Student: What surface does the binder cover on our target, cytokinin riboside 5'-monophosphate phosphoribohydrolase from Candidatus Lambdaproteobacteria? Here are the sequences.

Target: MKRVCVFCGSAMGTRPEFEGWALSIGSWIAENGFGLVYGGASVGLMGVLANACLTQGGQVTGVIPKHLAKEEIVHPGLQNLLEVDNMFDRKSIMLKYSDLFVVLPGGFGTLDELFEVVTLAQLKQHDKPVILFNGEGFFDPLLMQLNQMVVSGFIKEKYLALLHIAKDLQSLFALIRKHSGPQS

Starting minibinder, 69 residues: DRSLARRIMLLIYRLMTKMNRKEAIEFLEDLAKKFEGLAKQGGDNSEDYRKVARRLRRLAEIYEKAREQ

Modelled complex:
């Protein structure tokens, strides 16, 4: 069973489309035979994502640091909960247990996770796909900043291509299928 | 889709955010009972209410099994 790792916010955000995306993506992962790996919390978009996946009969693995378990509120319904000692171990375990990464709207923790997996791909520590879900242009300012870093010579253009961009749910699901199966 | 069942499930997931396992199971089972009752009253939303009730009972069962692990 292939596992999709999803990084997303511990808050709900201010727009109804954020939670709608989390619901749709969590449901789709379960319906399409994938496992879900995520941060293990019951709060925010993480909670919606996990419950949507569970409701559709999906297999969900959460990875949560012991010191953050009180703040993120450990999800009480997971089949697999991996408690780890720190954020470095959290990211390492999520990378090891996952076949590809999907990044949804979120805050600094989400960006930390995004840049960890993209940087490790750049350093050839893994070859797993990283997909940024840019629904409604939420990440347009980030992509503009990354392009400026390319133009200014701090990121080689070939490394920006490590980050796959999905503009909507259909594009996201197509990219997950493309990168999760054998190429026919 | 913007079905009534989808909107109801989103609200329910939001309400569950800070519940422990026992609280979540009781909440889901109580709410499933209420939606089953609403579905039996008939009307245009009966199928959405049945769908919600089935989803809530499935999720309660999943939460119960997680406790046993």
């Amino acid at each position: 069973m292939k596992r999709v790792c999803v990084f997303c916010g511990s808050a709900m955000g201010t727009r109804p489309e954020f939670e709608g995306w989390a619901l749709s993506i969590g449901s789709w992962i379960a319906e399409n035979g994938f496992g879900l790996v995520y941060g293990g919390a019951s709060v925010g978009l993480m909670g919606v994502l996990a419950n949507a996946c569970l409701t559709q009969g999906g297999q969900v693995t959460g990875v949560i640091p012991k010191h953050l378990a009180k703040e993120e509120i450990v999800h009480p319904g997971l089949q697999n909960l991996l408690e780890v000692d720190n954020m470095f171990d959290r990211k390492s375990i999520m990378l090891k247990y996952s076949d590809l990464f999907v990044v949804l709207p979120g805050g600094f923790g989400t960006l930390d996770e995004l840049f960890e997996v993209v940087t490790l791909a750049q350093l050839k520590q893994h070859d797993k796909p990283v997909i940024l879900f840019n629904g409604e242009g939420f990440f347009d300012p980030l992509l503009m900043q990354l392009n400026q870093m390319v133009v200014s010579g701090f990121i080689k253009e070939k490394y920006l291509a490590l980050l796959h961009i999905a503009k909507d749910l259909q594009s996201l699901f197509a990219l997950i299928r493309k990168h999760s199966g054998p190429q026919s | 889709d913007r079905s009534l069942a989808r909107r109801i499930m989103l609200l329910i997931y939001r309400l569950m955010t800070k519940m422990n396992r026992k609280e979540a199971i009781e909440f889901l089972e109580d709410l499933a009972k209420k939606f089953e009752g609403l579905a039996k009253q008939g009307g245009d939303n009966s199928e959405d209410y049945r769908k919600v009730a089935r989803r809530l009972r499935r999720l309660a069962e999943i939460y119960e099994k997680a406790r046993e692990q």

Tutor: It covers two target helices, one bearing E19, G20, L23 and S24, the other V48, N51, A52, L54 and T55, plus loops around V43 and P76. All structures and outcomes here are computer predictions, not measurements. Mutations are always in the binder, and the partners they touch are the target's.

Student: Binder R6 hydrogen-bonds to target G20 and S24, L10 rests on E19 and L23, R58 bonds to T55's backbone, and Y63 to N51 and H75. Does binding get worse or better with R6L+L10M+R58K+Y63D?

Tutor: Much worse, the prediction says. No reliable bound arrangement emerges. Lost hydrogen bonds may be responsible, but four simultaneous mutations obscure the cause.

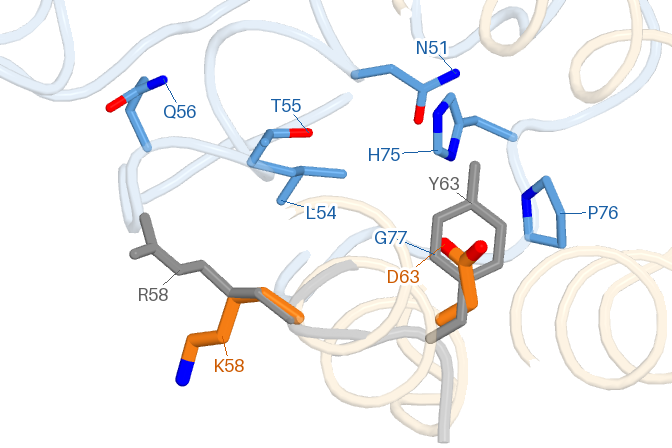
Y63D and R58K overlaid on the earlier pose near target N51, T55 and H75, with old side chains gray, new ones orange and target residues blue. Here and below, any dashes link polar atoms that lie close in one sampled model; the text goes by what most predictions agree on, which may be fewer bonds.

Student: T17 touches target S42 and V43, R21 bonds to P76's backbone, and R55 and R58 both meet T55. Is T17Y+R21K+R55L+R58L an upgrade or a downgrade?

Tutor: A large predicted downgrade, with the binder's placement uncertain. Removing three interface arginines could be costly, as could tyrosine's bulk.

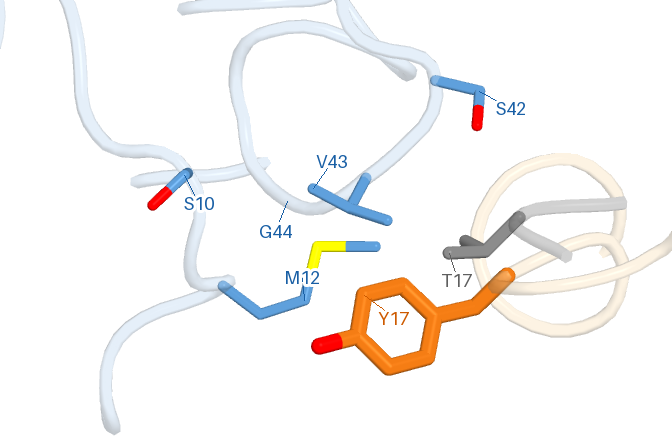
T17Y beside target S42, V43 and G44.

Student: Y13 lies across target L23, V48, N51 and A52, while Q69 grazes L78. Changing T17 and R21 too, does Y13S+T17K+R21Y+Q69N bind less well than the running best?

Tutor: Yes, far less well in the model, which finds no convincing fit. Serine cannot cover that largely hydrophobic patch as a ring does, though the other mutations may contribute.

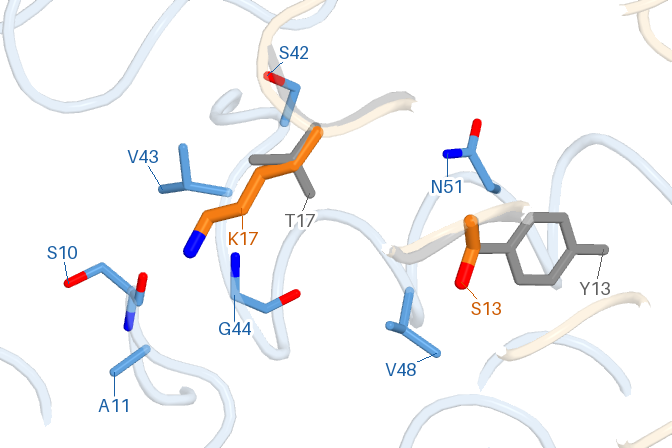
Y13S and T17K overlaid on the earlier pose near target V43, V48 and N51.

Student: R58, on the binder's third helix, bonds to target T55's backbone. What's the verdict on R58M alone?

Tutor: Unfavourable, with much weaker predicted binding and no settled pose. Methionine is long but its side chain cannot donate a hydrogen bond, so arginine's polar tip probably matters.

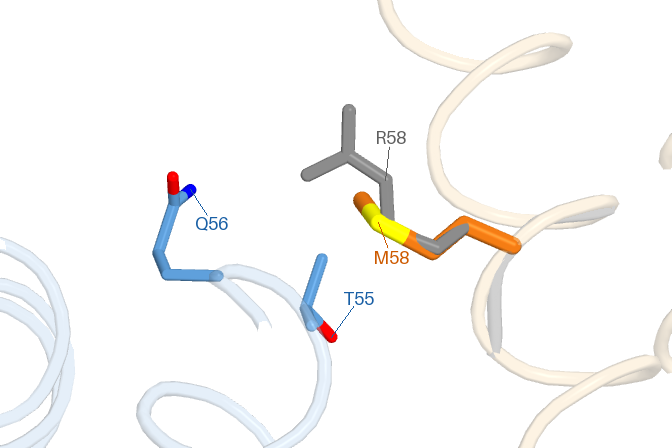
R58M overlaid on the earlier pose near target T55 and Q56.

Student: Y63 bonds to target N51 and H75 and leans on the H75 to G77 loop. Where does Y63S land relative to the running best?

Tutor: Far below it, by prediction, with no dependable docking. Serine keeps a hydroxyl but presumably lacks the reach and surface to bridge helix and loop.

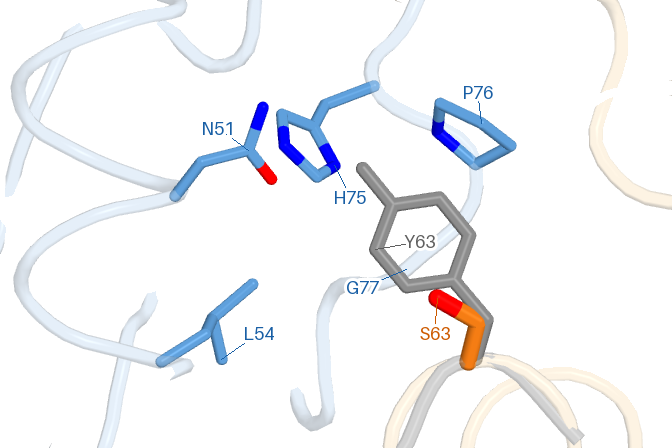
Y63S overlaid on the earlier pose near target N51, H75 and P76.

Student: R21 reaches from the binder's second helix to target P76's backbone. If we swap in R21H, does the binder hold on any differently?

Tutor: Yes, it is predicted to lose hold badly, leaving its position unresolved. Histidine may be too short to reach that backbone.

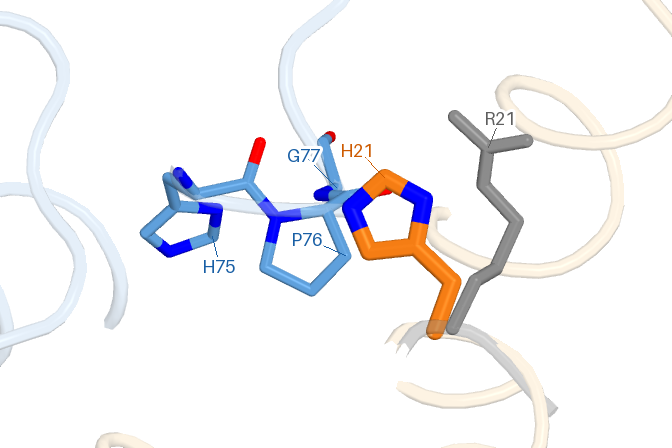
R21H overlaid on the earlier pose near target H75, P76 and G77.

Student: R6, on the first helix, touches target L23 besides bonding to G20 and S24. Is binding worse or better with R6H?

Tutor: Much worse, most likely, and the model cannot place the binder securely. Histidine probably fails to reproduce those two hydrogen bonds.

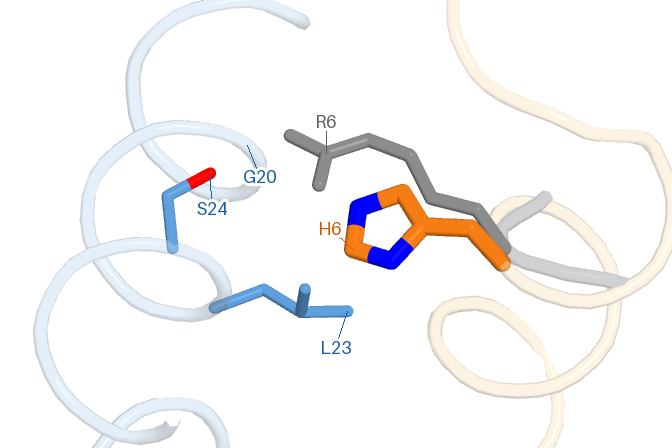
R6H overlaid on the earlier pose near target G20, L23 and S24.

Student: Take that same R6, plus T17, which sits on target V43. Is R6F+T17E an upgrade or a downgrade?

Tutor: A predicted downgrade, again without a trustworthy pose. Phenylalanine's ring cannot replace arginine's hydrogen bonds, and glutamate brings charge beside a hydrophobic valine. Either could hurt.

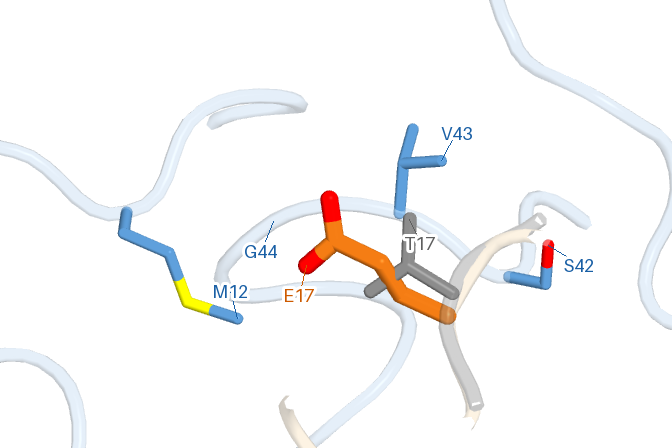
T17E beside target M12, S42 and V43.

Student: T17 also bonds through its backbone to target S42, and A66 rests on G77. Does T17Q+A66G bind less well than the running best?

Tutor: No, it is predicted to bind far better and becomes the running best. Q17 keeps both contacts and adds a hydrogen bond to target G44's backbone, plausibly through its longer, neutral amide. G66 only skims the target, but binder R67 now bonds backbone to backbone with L78, and Q69 meets V74. Glycine may free the tail, though neither mutation is tested alone.

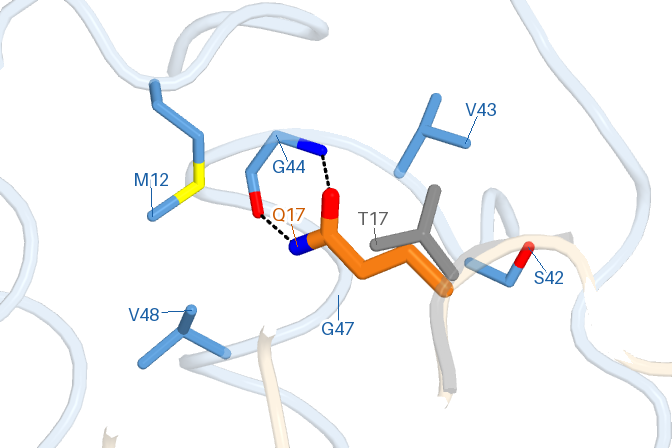
T17Q beside target S42, V43 and G44.

Student: K51, on the third helix, has no lasting target contact. What's the verdict on K51R?

Tutor: Neutral. Predicted binding is about unchanged, so K51 stays. Arginine finds no steady partner either, and binder Q17's bond to target S42 disappears without evident cost.

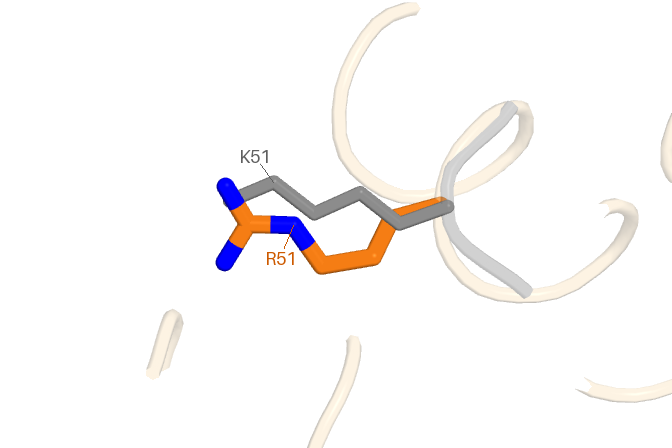
K51R, with no target residue close enough to draw.

Student: R67 makes that tail bond to target L78. Where does R67P land?

Tutor: Far below the running best in the prediction, with no clear binding geometry. Proline lacks a backbone NH and restricts the chain, which may upset the tail as it sits in this design.

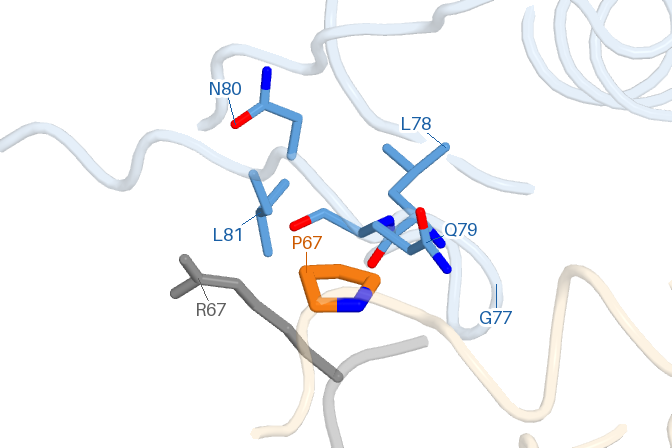
R67P overlaid on the earlier pose near target G77, L78 and Q79.

Student: N20, in a binder loop, brushes target P76, and K65 lies against Q79. Does N20H+K65I change the hold?

Tutor: Yes, the modelled hold weakens sharply, and the pose becomes doubtful. Isoleucine may suit polar Q79 poorly, or histidine may disturb the binder's turn.

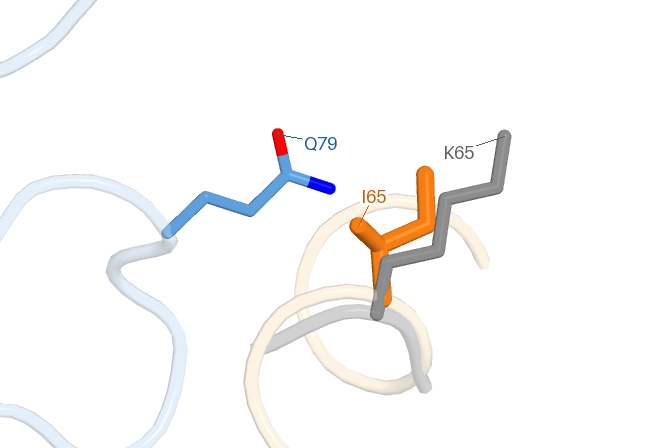
K65I overlaid on the earlier pose near target Q79.

Student: M9, on the first helix, hardly reaches target T55. Worse or better with M9L?

Tutor: Much worse, most likely, with no credible complex. The contacts don't explain so large an effect.

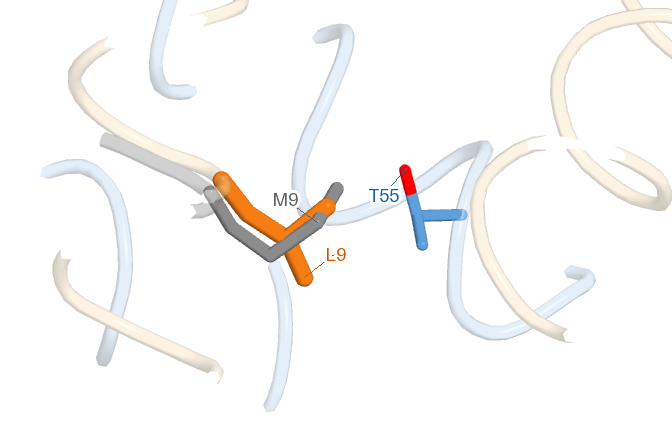
M9L overlaid on the earlier pose near target T55.

Student: R6 bonds to target G20 and S24, R55 touches T55, R67 bonds to L78, and E68 has no regular partner. Is R6D+R55G+R67P+E68K an upgrade or a downgrade?

Tutor: A predicted upgrade, and all four are carried forward. D6 touches only target L23, but binder R2 takes over the bonds to G20 and S24. G55 and P67 make faint contact, while K68 lies against target Q79 and bonds to it backbone to backbone. Binder K18 and Q69 lose their contacts with target I73 and V74. These replacement bonds may explain why losing R6 and adding P67 are tolerated here, but no single mutation earns the credit.

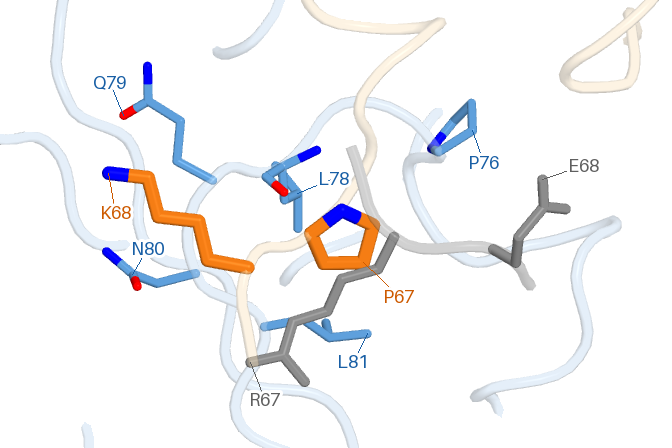
R67P and E68K beside target L78, Q79 and L81.

Student: R2 now holds target G20 and S24, L10 touches E19, G20 and L23, Y13 bonds to N51 and T55, and I62 meets L54 and G77. Does R2Q+L10V+Y13W+I62L bind less well?

Tutor: Yes, far less well, as computed. V10, W13 and L62 keep most of the packing, but Q2 and W13 lack their predecessors' hydrogen bonds. Binder Q17 loses its bond to target G44, and Y63 its bonds to N51 and H75. Perhaps the larger tryptophan shifts the interface, though it isn't isolated.

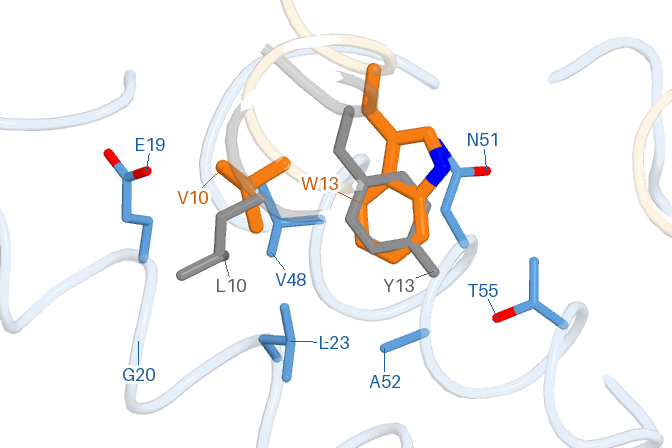
Y13W and L10V beside target E19, L23, V48 and N51.

Student: R58 and Y63 make their usual hydrogen bonds, L59 sits on target N51 and L54, and Q69 grazes Q79 and L82. What's the verdict on R58L+L59P+Y63F+Q69F?

Tutor: Strongly unfavourable in the prediction, with no firm placement. Two hydrogen-bonding side chains go, and proline probably distorts the third helix.

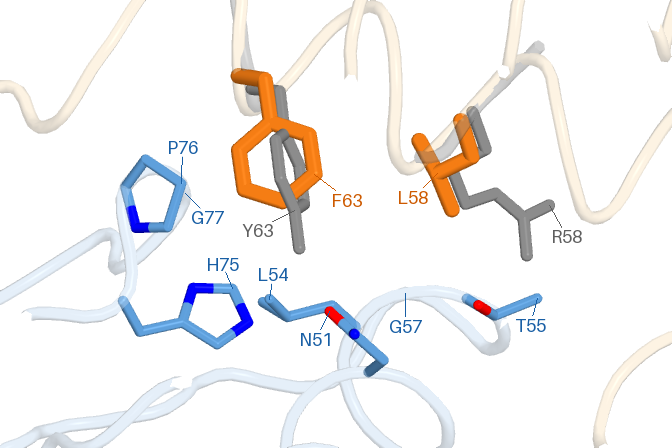
Y63F and R58L overlaid on the earlier pose near target N51, T55 and H75.

Student: I62 presses on target L54 and G77. Where does I62A land?

Tutor: Above the running best, by prediction, so it takes over. A62 keeps only L54, yet binder R21 regains its bond to target P76, and P67 settles onto L78 and L81, although K68's backbone bond goes. A smaller side chain may let the binder nestle closer to that loop.

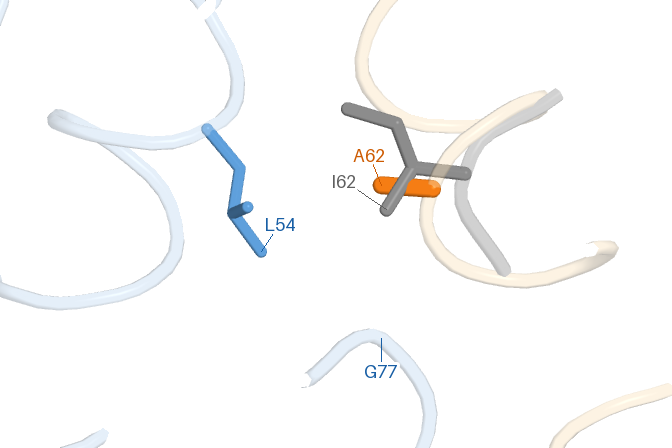
I62A beside target L54 and G77.

Student: Y13 covers the target's L23, V48, N51 and A52 patch, bonding to N51's backbone and T55. Does Y13F change the hold?

Tutor: Not really; the predicted hold is about the same, so Y13 stays. F13 covers the same patch without either bond, suggesting the ring matters more than the hydroxyl. Elsewhere, binder Q69 meets target E71 and Y63 leaves G77.

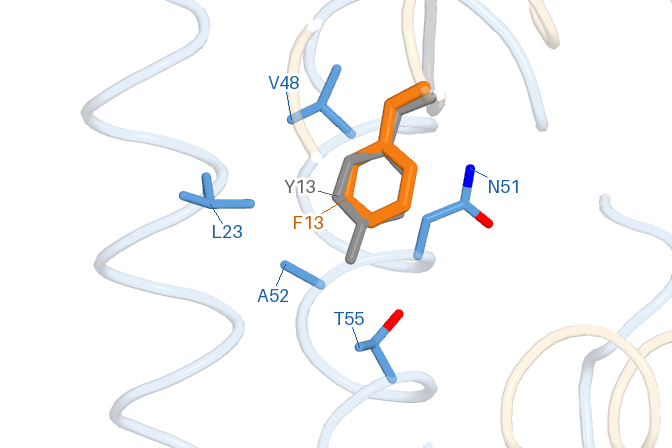
Y13F beside target L23, V48, N51, A52 and T55.

Student: Which design comes out best overall?

Tutor: The one carrying R6D+T17Q+R55G+I62A+A66G+R67P+E68K. It is predicted to bind far better than the start, with a confidently modelled interface.

Final binder: DRSLADRIMLLIYRLMQKMNRKEAIEFLEDLAKKFEGLAKQGGDNSEDYRKVARGLRRLAEAYEKGPKQ

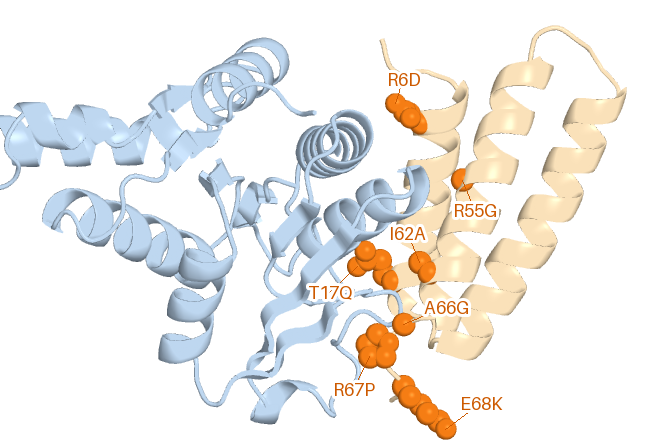
The final complex, with the target pale blue, the binder pale orange and side chains that differ from the start as orange spheres.

Student: So what does this target want from a binder?

Tutor: The predictions favor tyrosine or phenylalanine at binder position 13, over the target's L23, V48 and A52 patch, and tyrosine at 63, bridging N51 and the H75 loop. Around these, they favor long hydrogen-bond donors reaching the target's backbone: R21 to P76, R58 to T55, Q17 to G44, and an arginine at 2 or 6 to G20 and S24.

Binder L10 and L59 supply hydrophobic packing and R14 forms a salt bridge with target E19, though none is tested alone. Position 62 does better with alanine than isoleucine against target L54.

The predictions argue against shrinking Y63, replacing R21 or R58 with side chains lacking their reach or polar tip, and swapping M9 for leucine. Context matters too: removing R6 or introducing P67 is tolerated only in designs where other binder residues pick up the contacts.